# Antibody Fv substitutions against an Actinomycetes cadherin-like domain

The target was a dystroglycan-type cadherin-like domain-containing protein from Actinomycetes.

Target sequence, possibly a single domain of the protein: MVAPEPKLGTAPLPAPHDGDLYETRVTTNTPATVRYEVTGGALPKGPRLNKDTGGITGVPEDETKAECTVTARNTDGLPDARATYTITVRPLTPAR

Starting Fv, with the heavy chain (HC) and light chain (LC) each numbered sequentially: VH: EVQLVESGGGLVQPGGSLRLSCAASGFTLDDYYMHWVRQAPGKGLEWVAYINLDFDTTDYADSVKGRFTISADTSKNTAYLQMNSLRAEDTAVYYCARSLDGPGTVGVPTFAYWGQGTLVTVSS VL: DIQMTQSPSSLSASVGDRVTITCRASQDIRKYLAWYQQKPGKAPKLLIYSADTLQSGVPSRFSGSGSGTDFTLTISSLQPEDFATYYCQQAVNLPYTFGQGTKVEIK

Co-folded model of the target and the binder:
Amino acid sequence: MVAPEPKLGTAPLPAPHDGDLYETRVTTNTPATVRYEVTGGALPKGPRLNKDTGGITGVPEDETKAECTVTARNTDGLPDARATYTITVRPLTPAR
Amino acid sequence: EVQLVESGGGLVQPGGSLRLSCAASGFTLDDYYMHWVRQAPGKGLEWVAYINLDFDTTDYADSVKGRFTISADTSKNTAYLQMNSLRAEDTAVYYCARSLDGPGTVGVPTFAYWGQGTLVTVSS
Amino acid sequence: DIQMTQSPSSLSASVGDRVTITCRASQDIRKYLAWYQQKPGKAPKLLIYSADTLQSGVPSRFSGSGSGTDFTLTISSLQPEDFATYYCQQAVNLPYTFGQGTKVEIK
């Protein structure tokens, strides 16, 4: 059986706080083997995309609203999948 | 200081091949997207290809896909564009360019540094 | 592909004039737009990225604005060294595409 065409998930990514460990991921909705790359826009400073898992991990260093286009590249000849995500890095909440 | 120097341009007949070089200094290629952008005489700019050595990825404009191959040699800090099956419409000044130096992957397809270009002329 | 359309194609202006160049994208590119200046025989020079952020070393008379599909480059007081061709470029999706250029000439 030929693997289905990869499609990226459309769920919003969580909004981290500046200075907190951020851990989320971008995944395909199909079993096709893919590699992940940022092909437009930018991630927040700090977090990095894992090309094999789609994981986005790291500690954001600045308050920002980052928008990035992620391409899930198929190595088996199927079309790539692409989606744009927003990651809003919120300021630290003052202690009460 | 960042510098990019292209070489390898020249006159070639249709169907021929050329290899362009982009020698980089002031940074390591591994850390950035390297691009080729071309400009036909008297015309605008056209993105051609990129390579990202960290992600082991390449991509190409449809007009050159299957004919051009971008590569790099990290020991020489040099990117290359192998151009095969050249056509008259490939006649252009070819620039290499590096992505913007900023937080994260800010401005990945924004061309912050450019070489001075090398002319490729494809003519009978 | 995302088409980038600049207006005007050329303009004539005097030193000291305020110059405005527009760029329209065929689809929403958010703020992922760059502006470049190119003089004859030279490589392009990045002026502005992310629609409104001035590249280091670029004079403050240059500014950018806009988001979505409509963008503007403004030169607040044109100087002799600003006579050049200007290009916009979308940075959101492959293939990365440029406007056709706007030539700014001395009157």

All structures and binding outcomes here are computational estimates, and none was measured.

## Step 1: HC G107→P

HC G107→P was expected to leave affinity essentially unchanged. The starting design could not be placed reliably on the target, so this CDR-H3 glycine had no contacts to compare. In the variant, the proline only grazed target G41. Proline stiffens a loop, but that brought no evident benefit here, and the starting design was retained.

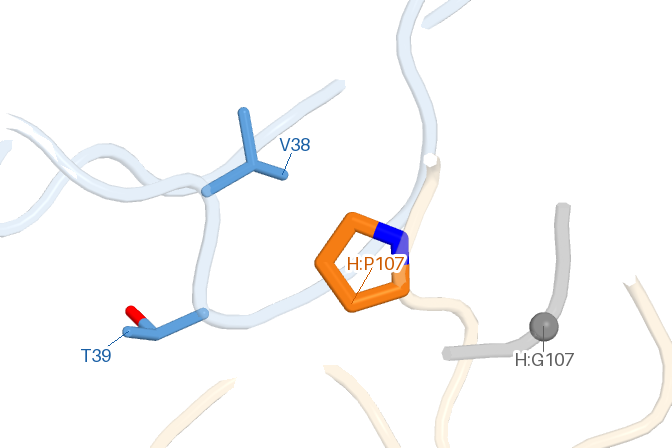
HC G107→P near target V38 and T39, with the old binder overlaid on the new pose (old side chain gray, new one orange, target residues blue). Each close-up shows one of several predicted models, with close polar atoms joined by dashes; some don't hold up in repeat predictions, and the text doesn't count them.

## Step 2: HC T57→D

In CDR-H2, HC T57→D was predicted to reduce affinity. The substitution replaced a small, neutral hydroxyl side chain with a negatively charged one. Neither version had a dependable binding geometry, so no contact could account for the decline. Threonine stayed.

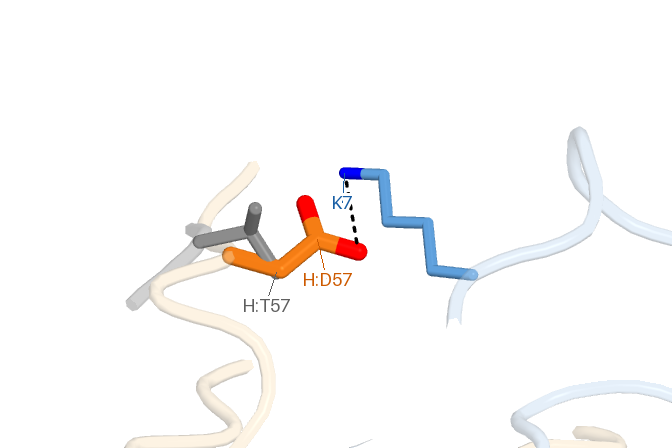
HC T57→D with target K7, the old binder overlaid on the new pose.

## Step 3: LC V92→L

LC V92→L was expected to enhance affinity. With valine at this CDR-L3 position the placement of the Fv had been uncertain. With leucine a defined complex emerged, in which the backbone of LC L92 hydrogen-bonded to T69 on a target strand.

Valine has the same backbone groups, so any effect on that bond was presumably indirect. Leucine is longer and branches farther from the main chain, which may have let the loop settle against the strand. The variant became the best design so far.

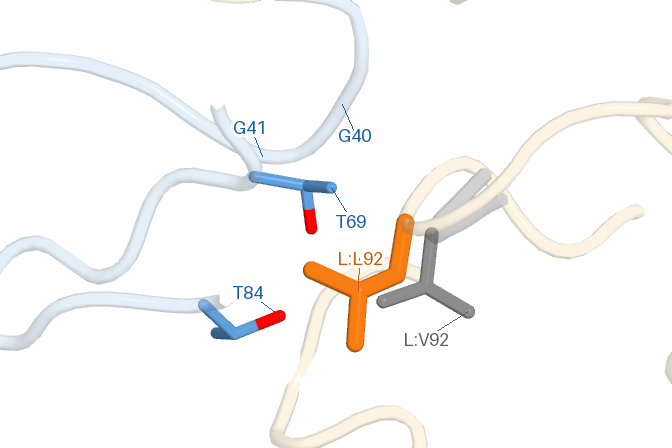
LC V92→L among target G40, G41, T69 and T84.

## Step 4: HC L53→P

Predicted affinity hardly moved with HC L53→P. Neither residue made lasting contact with the target, but the contacts around this CDR-H2 position shifted. HC D54 and D56 gained salt bridges to target K51, and HC T57 came to rest against target R73. Meanwhile, HC Y33 lost its hydrogen bond to the backbone of target V38, and HC F55 lost contact with target E37 and K51.

The proline apparently reshaped the loop, with gains and losses that roughly cancelled. It was not kept.

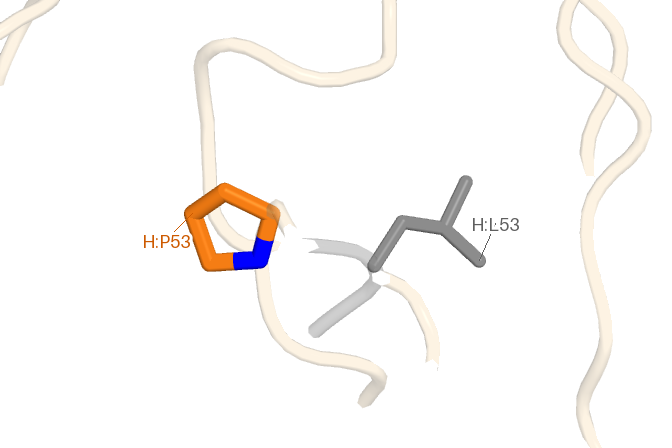
HC L53→P, with no target residue close enough to be drawn.

## Step 5: HC G104→E

For HC G104→E, no appreciable change in affinity was expected. The CDR-H3 glycine had lightly brushed target L43, P47, R48 and L49. Glutamate formed a salt bridge with target R48, and the backbone of HC F55 gained a hydrogen bond to target R35.

The charges were complementary, but an exposed ion pair often returns little more than the cost of shedding water and immobilizing long side chains. That may have applied here, and glycine was retained.

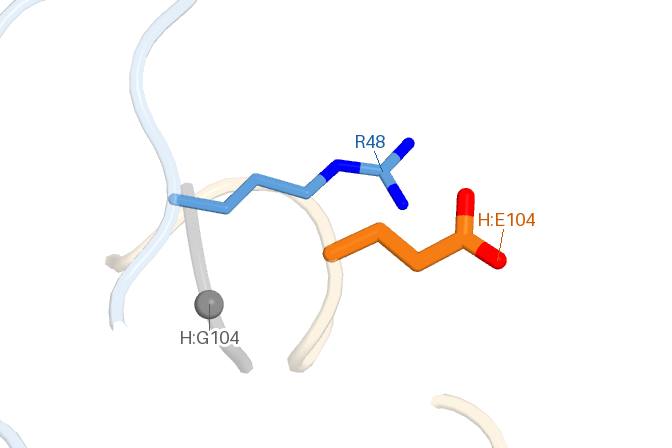
HC G104→E beside target R48, the old binder overlaid on the new pose.

## Step 6: HC T57→K

HC T57→K was expected to reduce affinity sharply. In the best design so far, the threonine lay against target E37 and hydrogen-bonded to it. With lysine, the complex could no longer be modelled with confidence.

A positive charge might seem a good match for E37, but lysine is much longer than threonine, and the positively charged target R73 was also nearby. Since aspartate had fared poorly on the starting design too, the position seemed to suit a compact, neutral side chain better than either charge. The substitution was dropped.

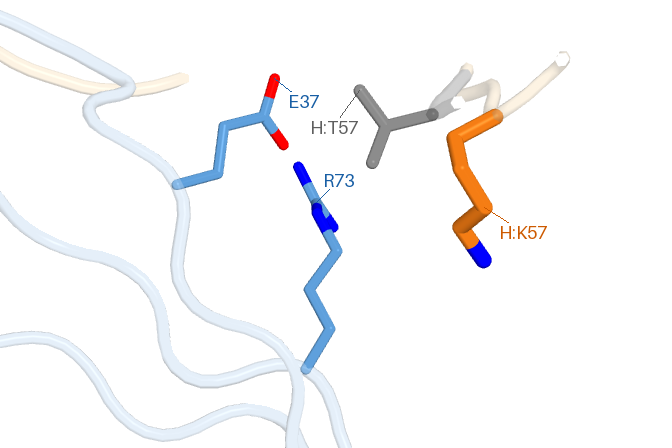
HC T57→K near target E37 and R73, the variant overlaid on the earlier design's pose.

## Step 7: HC Y33→L

Affinity was predicted to stay about level after HC Y33→L. The CDR-H1 tyrosine had rested against target E37 and formed hydrogen bonds to both that residue and the backbone of target V38. Leucine, with no hydroxyl, kept only marginal contact with E37, while HC T57 gained contact with target R73.

The contacts did not readily explain why losing those bonds cost so little, although the new HC T57 contact may have compensated in part. Tyrosine remained.

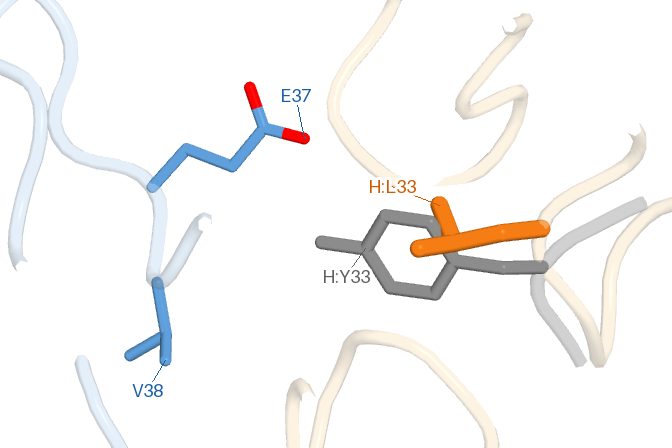
HC Y33→L next to target E37 and V38.

## Step 8: LC L94→P

A large reduction in affinity was expected from LC L94→P. The CDR-L3 leucine had nestled against target T39 and R82, whereas the proline variant had no trustworthy placement on the target.

Proline lacks a backbone NH and restricts the main chain. Here it also directly preceded LC P95, so it may have distorted the loop that carried LC L92. The variant was discarded.

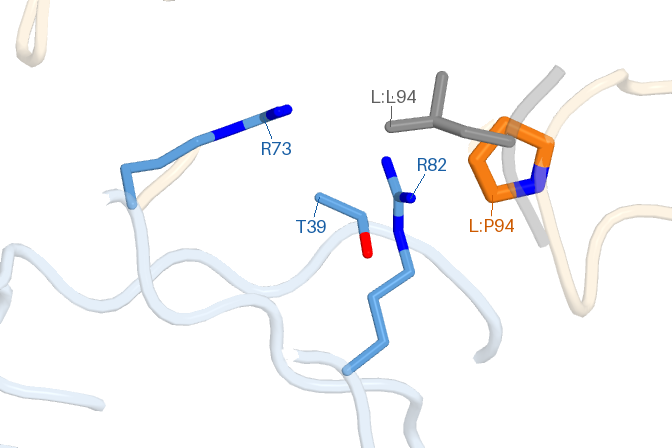
LC L94→P with target T39, R73 and R82.

## Step 9: HC F55→Y

Adding a hydroxyl in CDR-H2 through HC F55→Y was predicted to enhance affinity. Phenylalanine had lain against target Y36, E37 and K51. Tyrosine kept the contacts with E37 and K51, lost the one with Y36, and showed no new hydrogen bond.

The contacts alone therefore did not explain the gain. Possibly a ring with a polar tip was more comfortable between these charged side chains, while still covering their nonpolar stems. HC Y55 joined LC L92 in the best design so far.

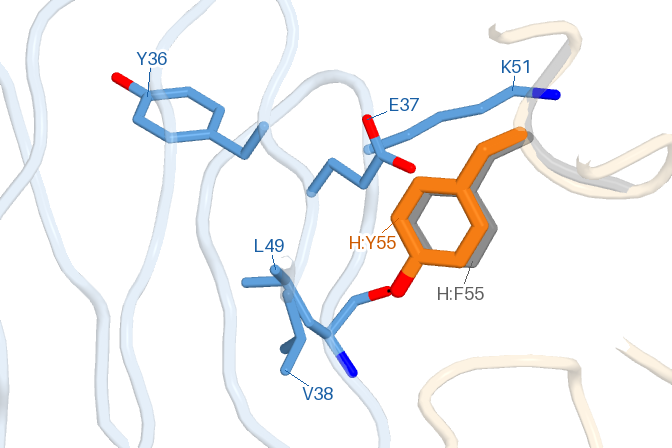
HC F55→Y among target Y36, E37, V38, L49 and K51.

## Step 10: LC R30→M

With LC R30→M, affinity was expected to fall. The CDR-L1 arginine had leaned on target E67 and formed a salt bridge with it. Methionine kept neither interaction and instead touched target T84.

The flexible, neutral side chain seemed to offer too little in exchange for leaving E67. Arginine was restored.

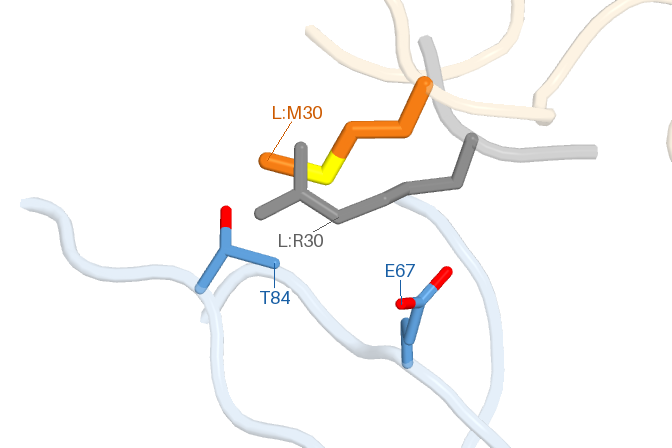
LC R30→M near target E67 and T84.

## Step 11: LC R30→F

At the same position, LC R30→F was expected to enhance affinity. Phenylalanine also gave up the salt bridge, but it stayed in contact with target E67. In addition, LC Y32 gained a hydrogen bond to E67.

Because both replacements removed the positive charge, loss of the salt bridge could not by itself explain the methionine result. Keeping E67 covered appeared to matter more, and the rigid ring may have done so while freeing the carboxylate to pair with LC Y32. LC F30 was carried forward in the best design so far.

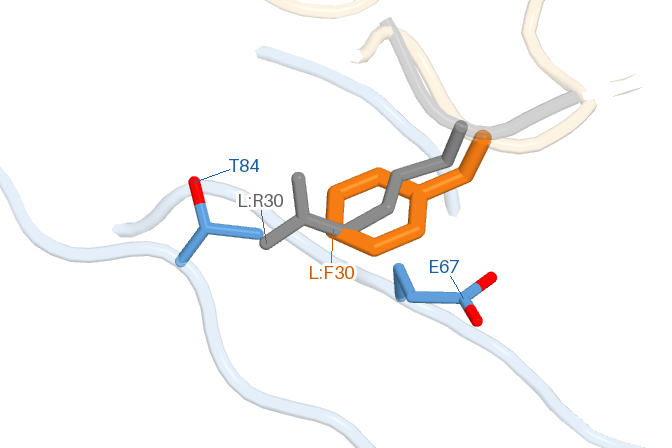
LC R30→F near target E67 and T84.

## Step 12: LC N93→D

LC N93→D made little difference to predicted affinity. The CDR-L3 asparagine had only skimmed target T69 and R82. Aspartate, similar in shape but charged, settled against R82 and formed a salt bridge with it.

As in step 5, pairing an acid with a target arginine brought no clear gain, perhaps because desolvation offset the attraction. Asparagine was kept.

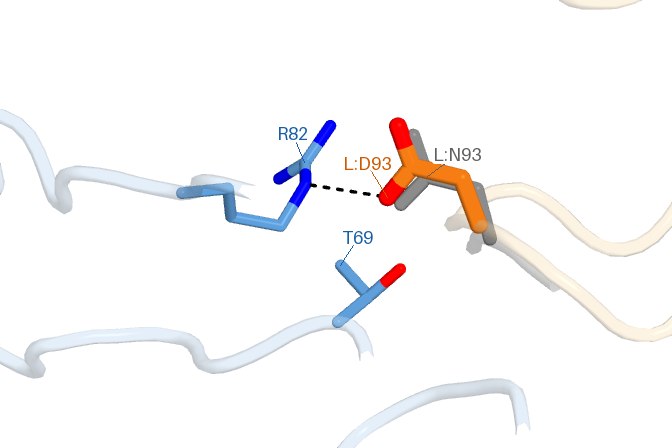
LC N93→D beside target T69 and R82.

## Step 13: HC G107→P

Applied to the best design so far, HC G107→P was again expected to have a negligible effect on affinity. This time the glycine had a defined contact, a main-chain hydrogen bond with the backbone of target G41. Proline lost that bond and made only glancing contact with target G41 and A42.

The bond was apparently dispensable, or a stiffer loop made up for it. Glycine stayed.

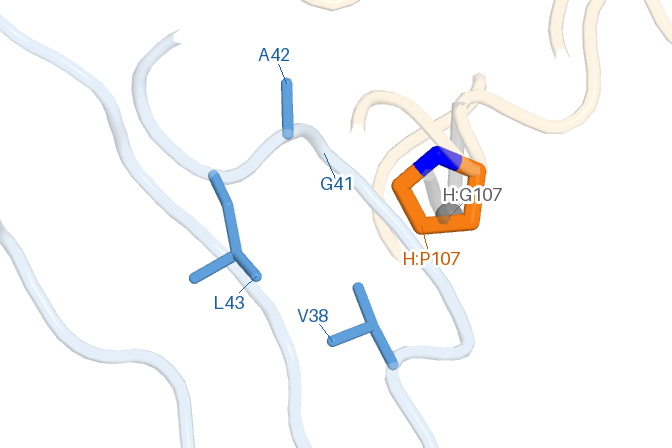
HC G107→P with target V38, G41, A42 and L43.

## Step 14: LC L94→N

The expected affinity of LC L94→N was close to that of the best design so far. Leucine's close contacts with target T39 and R82 gave way to hydrogen bonds to R82 from the asparagine's side chain and backbone. LC N93 also moved against R82, while HC Y55 lost contact with target K51.

Polar contacts could seemingly stand in for nonpolar ones here. This suggested that the proline in step 8 had done its harm through the backbone more than through removal of leucine. Asparagine offered no advantage and was not adopted.

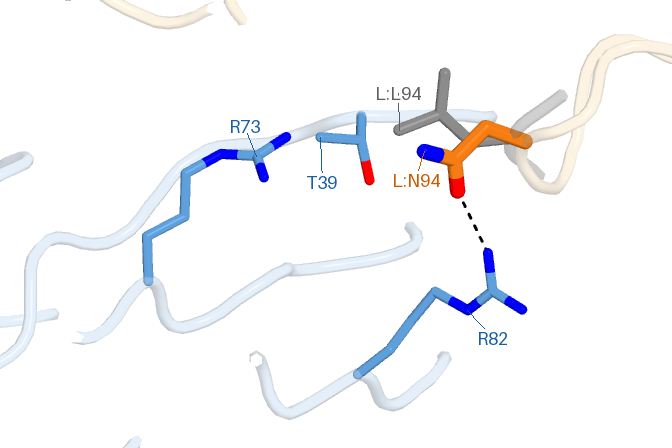
LC L94→N with target T39, R73 and R82.

## Step 15: HC V108→P

No meaningful shift in affinity was predicted for HC V108→P. The CDR-H3 valine had been at the fringe of target G41, and proline was similarly peripheral to G41 and A42. Nearby, HC V106 gained contact with target V38 and a hydrogen bond between its backbone and that of target L43.

The loop appeared to accommodate the proline, but the added contacts gave no net benefit. Valine was retained.

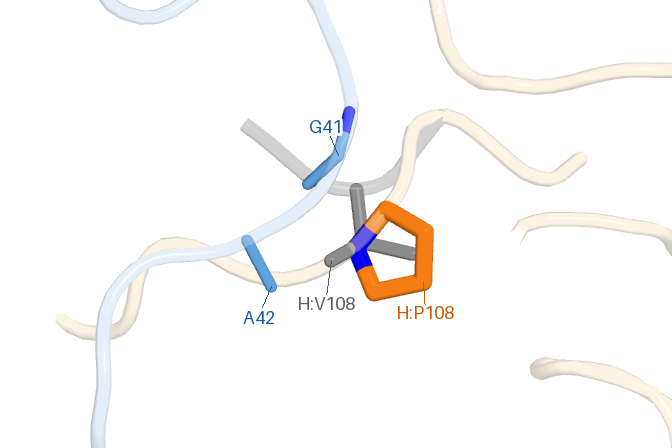
HC V108→P beside target G41 and A42.

## Step 16: HC P109→N

HC P109→N was expected to leave affinity much as it was. The CDR-H3 proline had made faint contact with target T39 and G40, and asparagine formed a hydrogen bond to the backbone of T39. The bond may have been offset by greater loop flexibility once the proline ring was gone. The substitution was not carried forward.

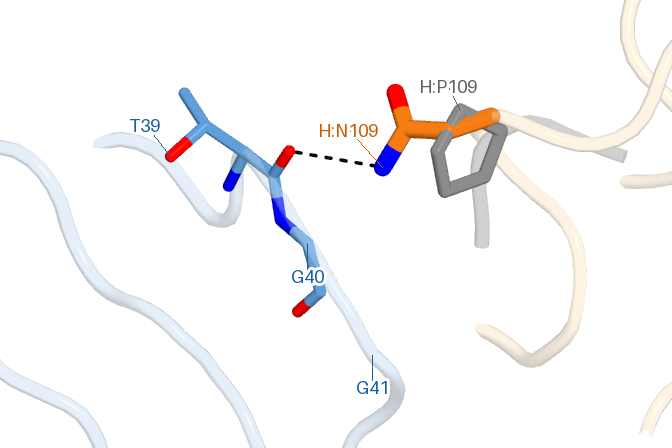
HC P109→N near target T39, G40 and G41.

## Final design: LC V92→L + HC F55→Y + LC R30→F

The overall best design was the one reached in step 11. It was expected to have much higher affinity than the start, although its modelled interface was only moderately certain.

Final sequence: VH: EVQLVESGGGLVQPGGSLRLSCAASGFTLDDYYMHWVRQAPGKGLEWVAYINLDYDTTDYADSVKGRFTISADTSKNTAYLQMNSLRAEDTAVYYCARSLDGPGTVGVPTFAYWGQGTLVTVSS VL: DIQMTQSPSSLSASVGDRVTITCRASQDIFKYLAWYQQKPGKAPKLLIYSADTLQSGVPSRFSGSGSGTDFTLTISSLQPEDFATYYCQQALNLPYTFGQGTKVEIK

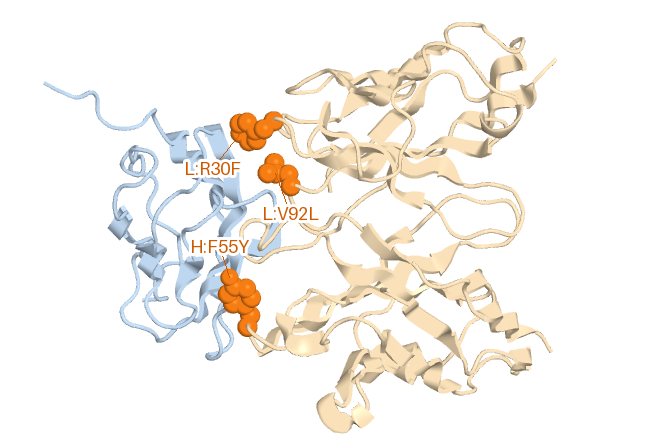
The whole final complex, with the target pale blue, the binder pale orange and side chains that differ from the start as orange spheres.

## What the predictions favored against this target

Around target E37, the predictions favored neutral, hydroxyl-bearing side chains. HC Y33, Y50 and T57 all lay against it and hydrogen-bonded to it, though leucine was tolerated at HC 33. Tyrosine was preferred to phenylalanine at HC 55, against target E37 and K51. The backbone of HC D54 also bonded to K51, while HC Y50 and D59 engaged target R73 through a hydrogen bond and a salt bridge, respectively.

Target E67 was best served by aromatic residues, with LC F30 covering it and LC Y32 supplying hydrogen bonds. In CDR-L3, leucine was favored over valine at LC 92, beside target T69, and either leucine or asparagine suited LC 94, beside target R82. The modelled interface also used the target's exposed backbone: LC K31 bonded to that of K65, LC Y96 to that of T39, and LC A91 and HC G107 to that of G41.

The predictions argued most strongly against lysine at HC 57 and proline at LC 94, and also against aspartate at HC 57 and methionine at LC 30. Extra salt bridges to target R48, K51 or R82 and the CDR-H3 substitutions tried brought no clear gain in expected affinity.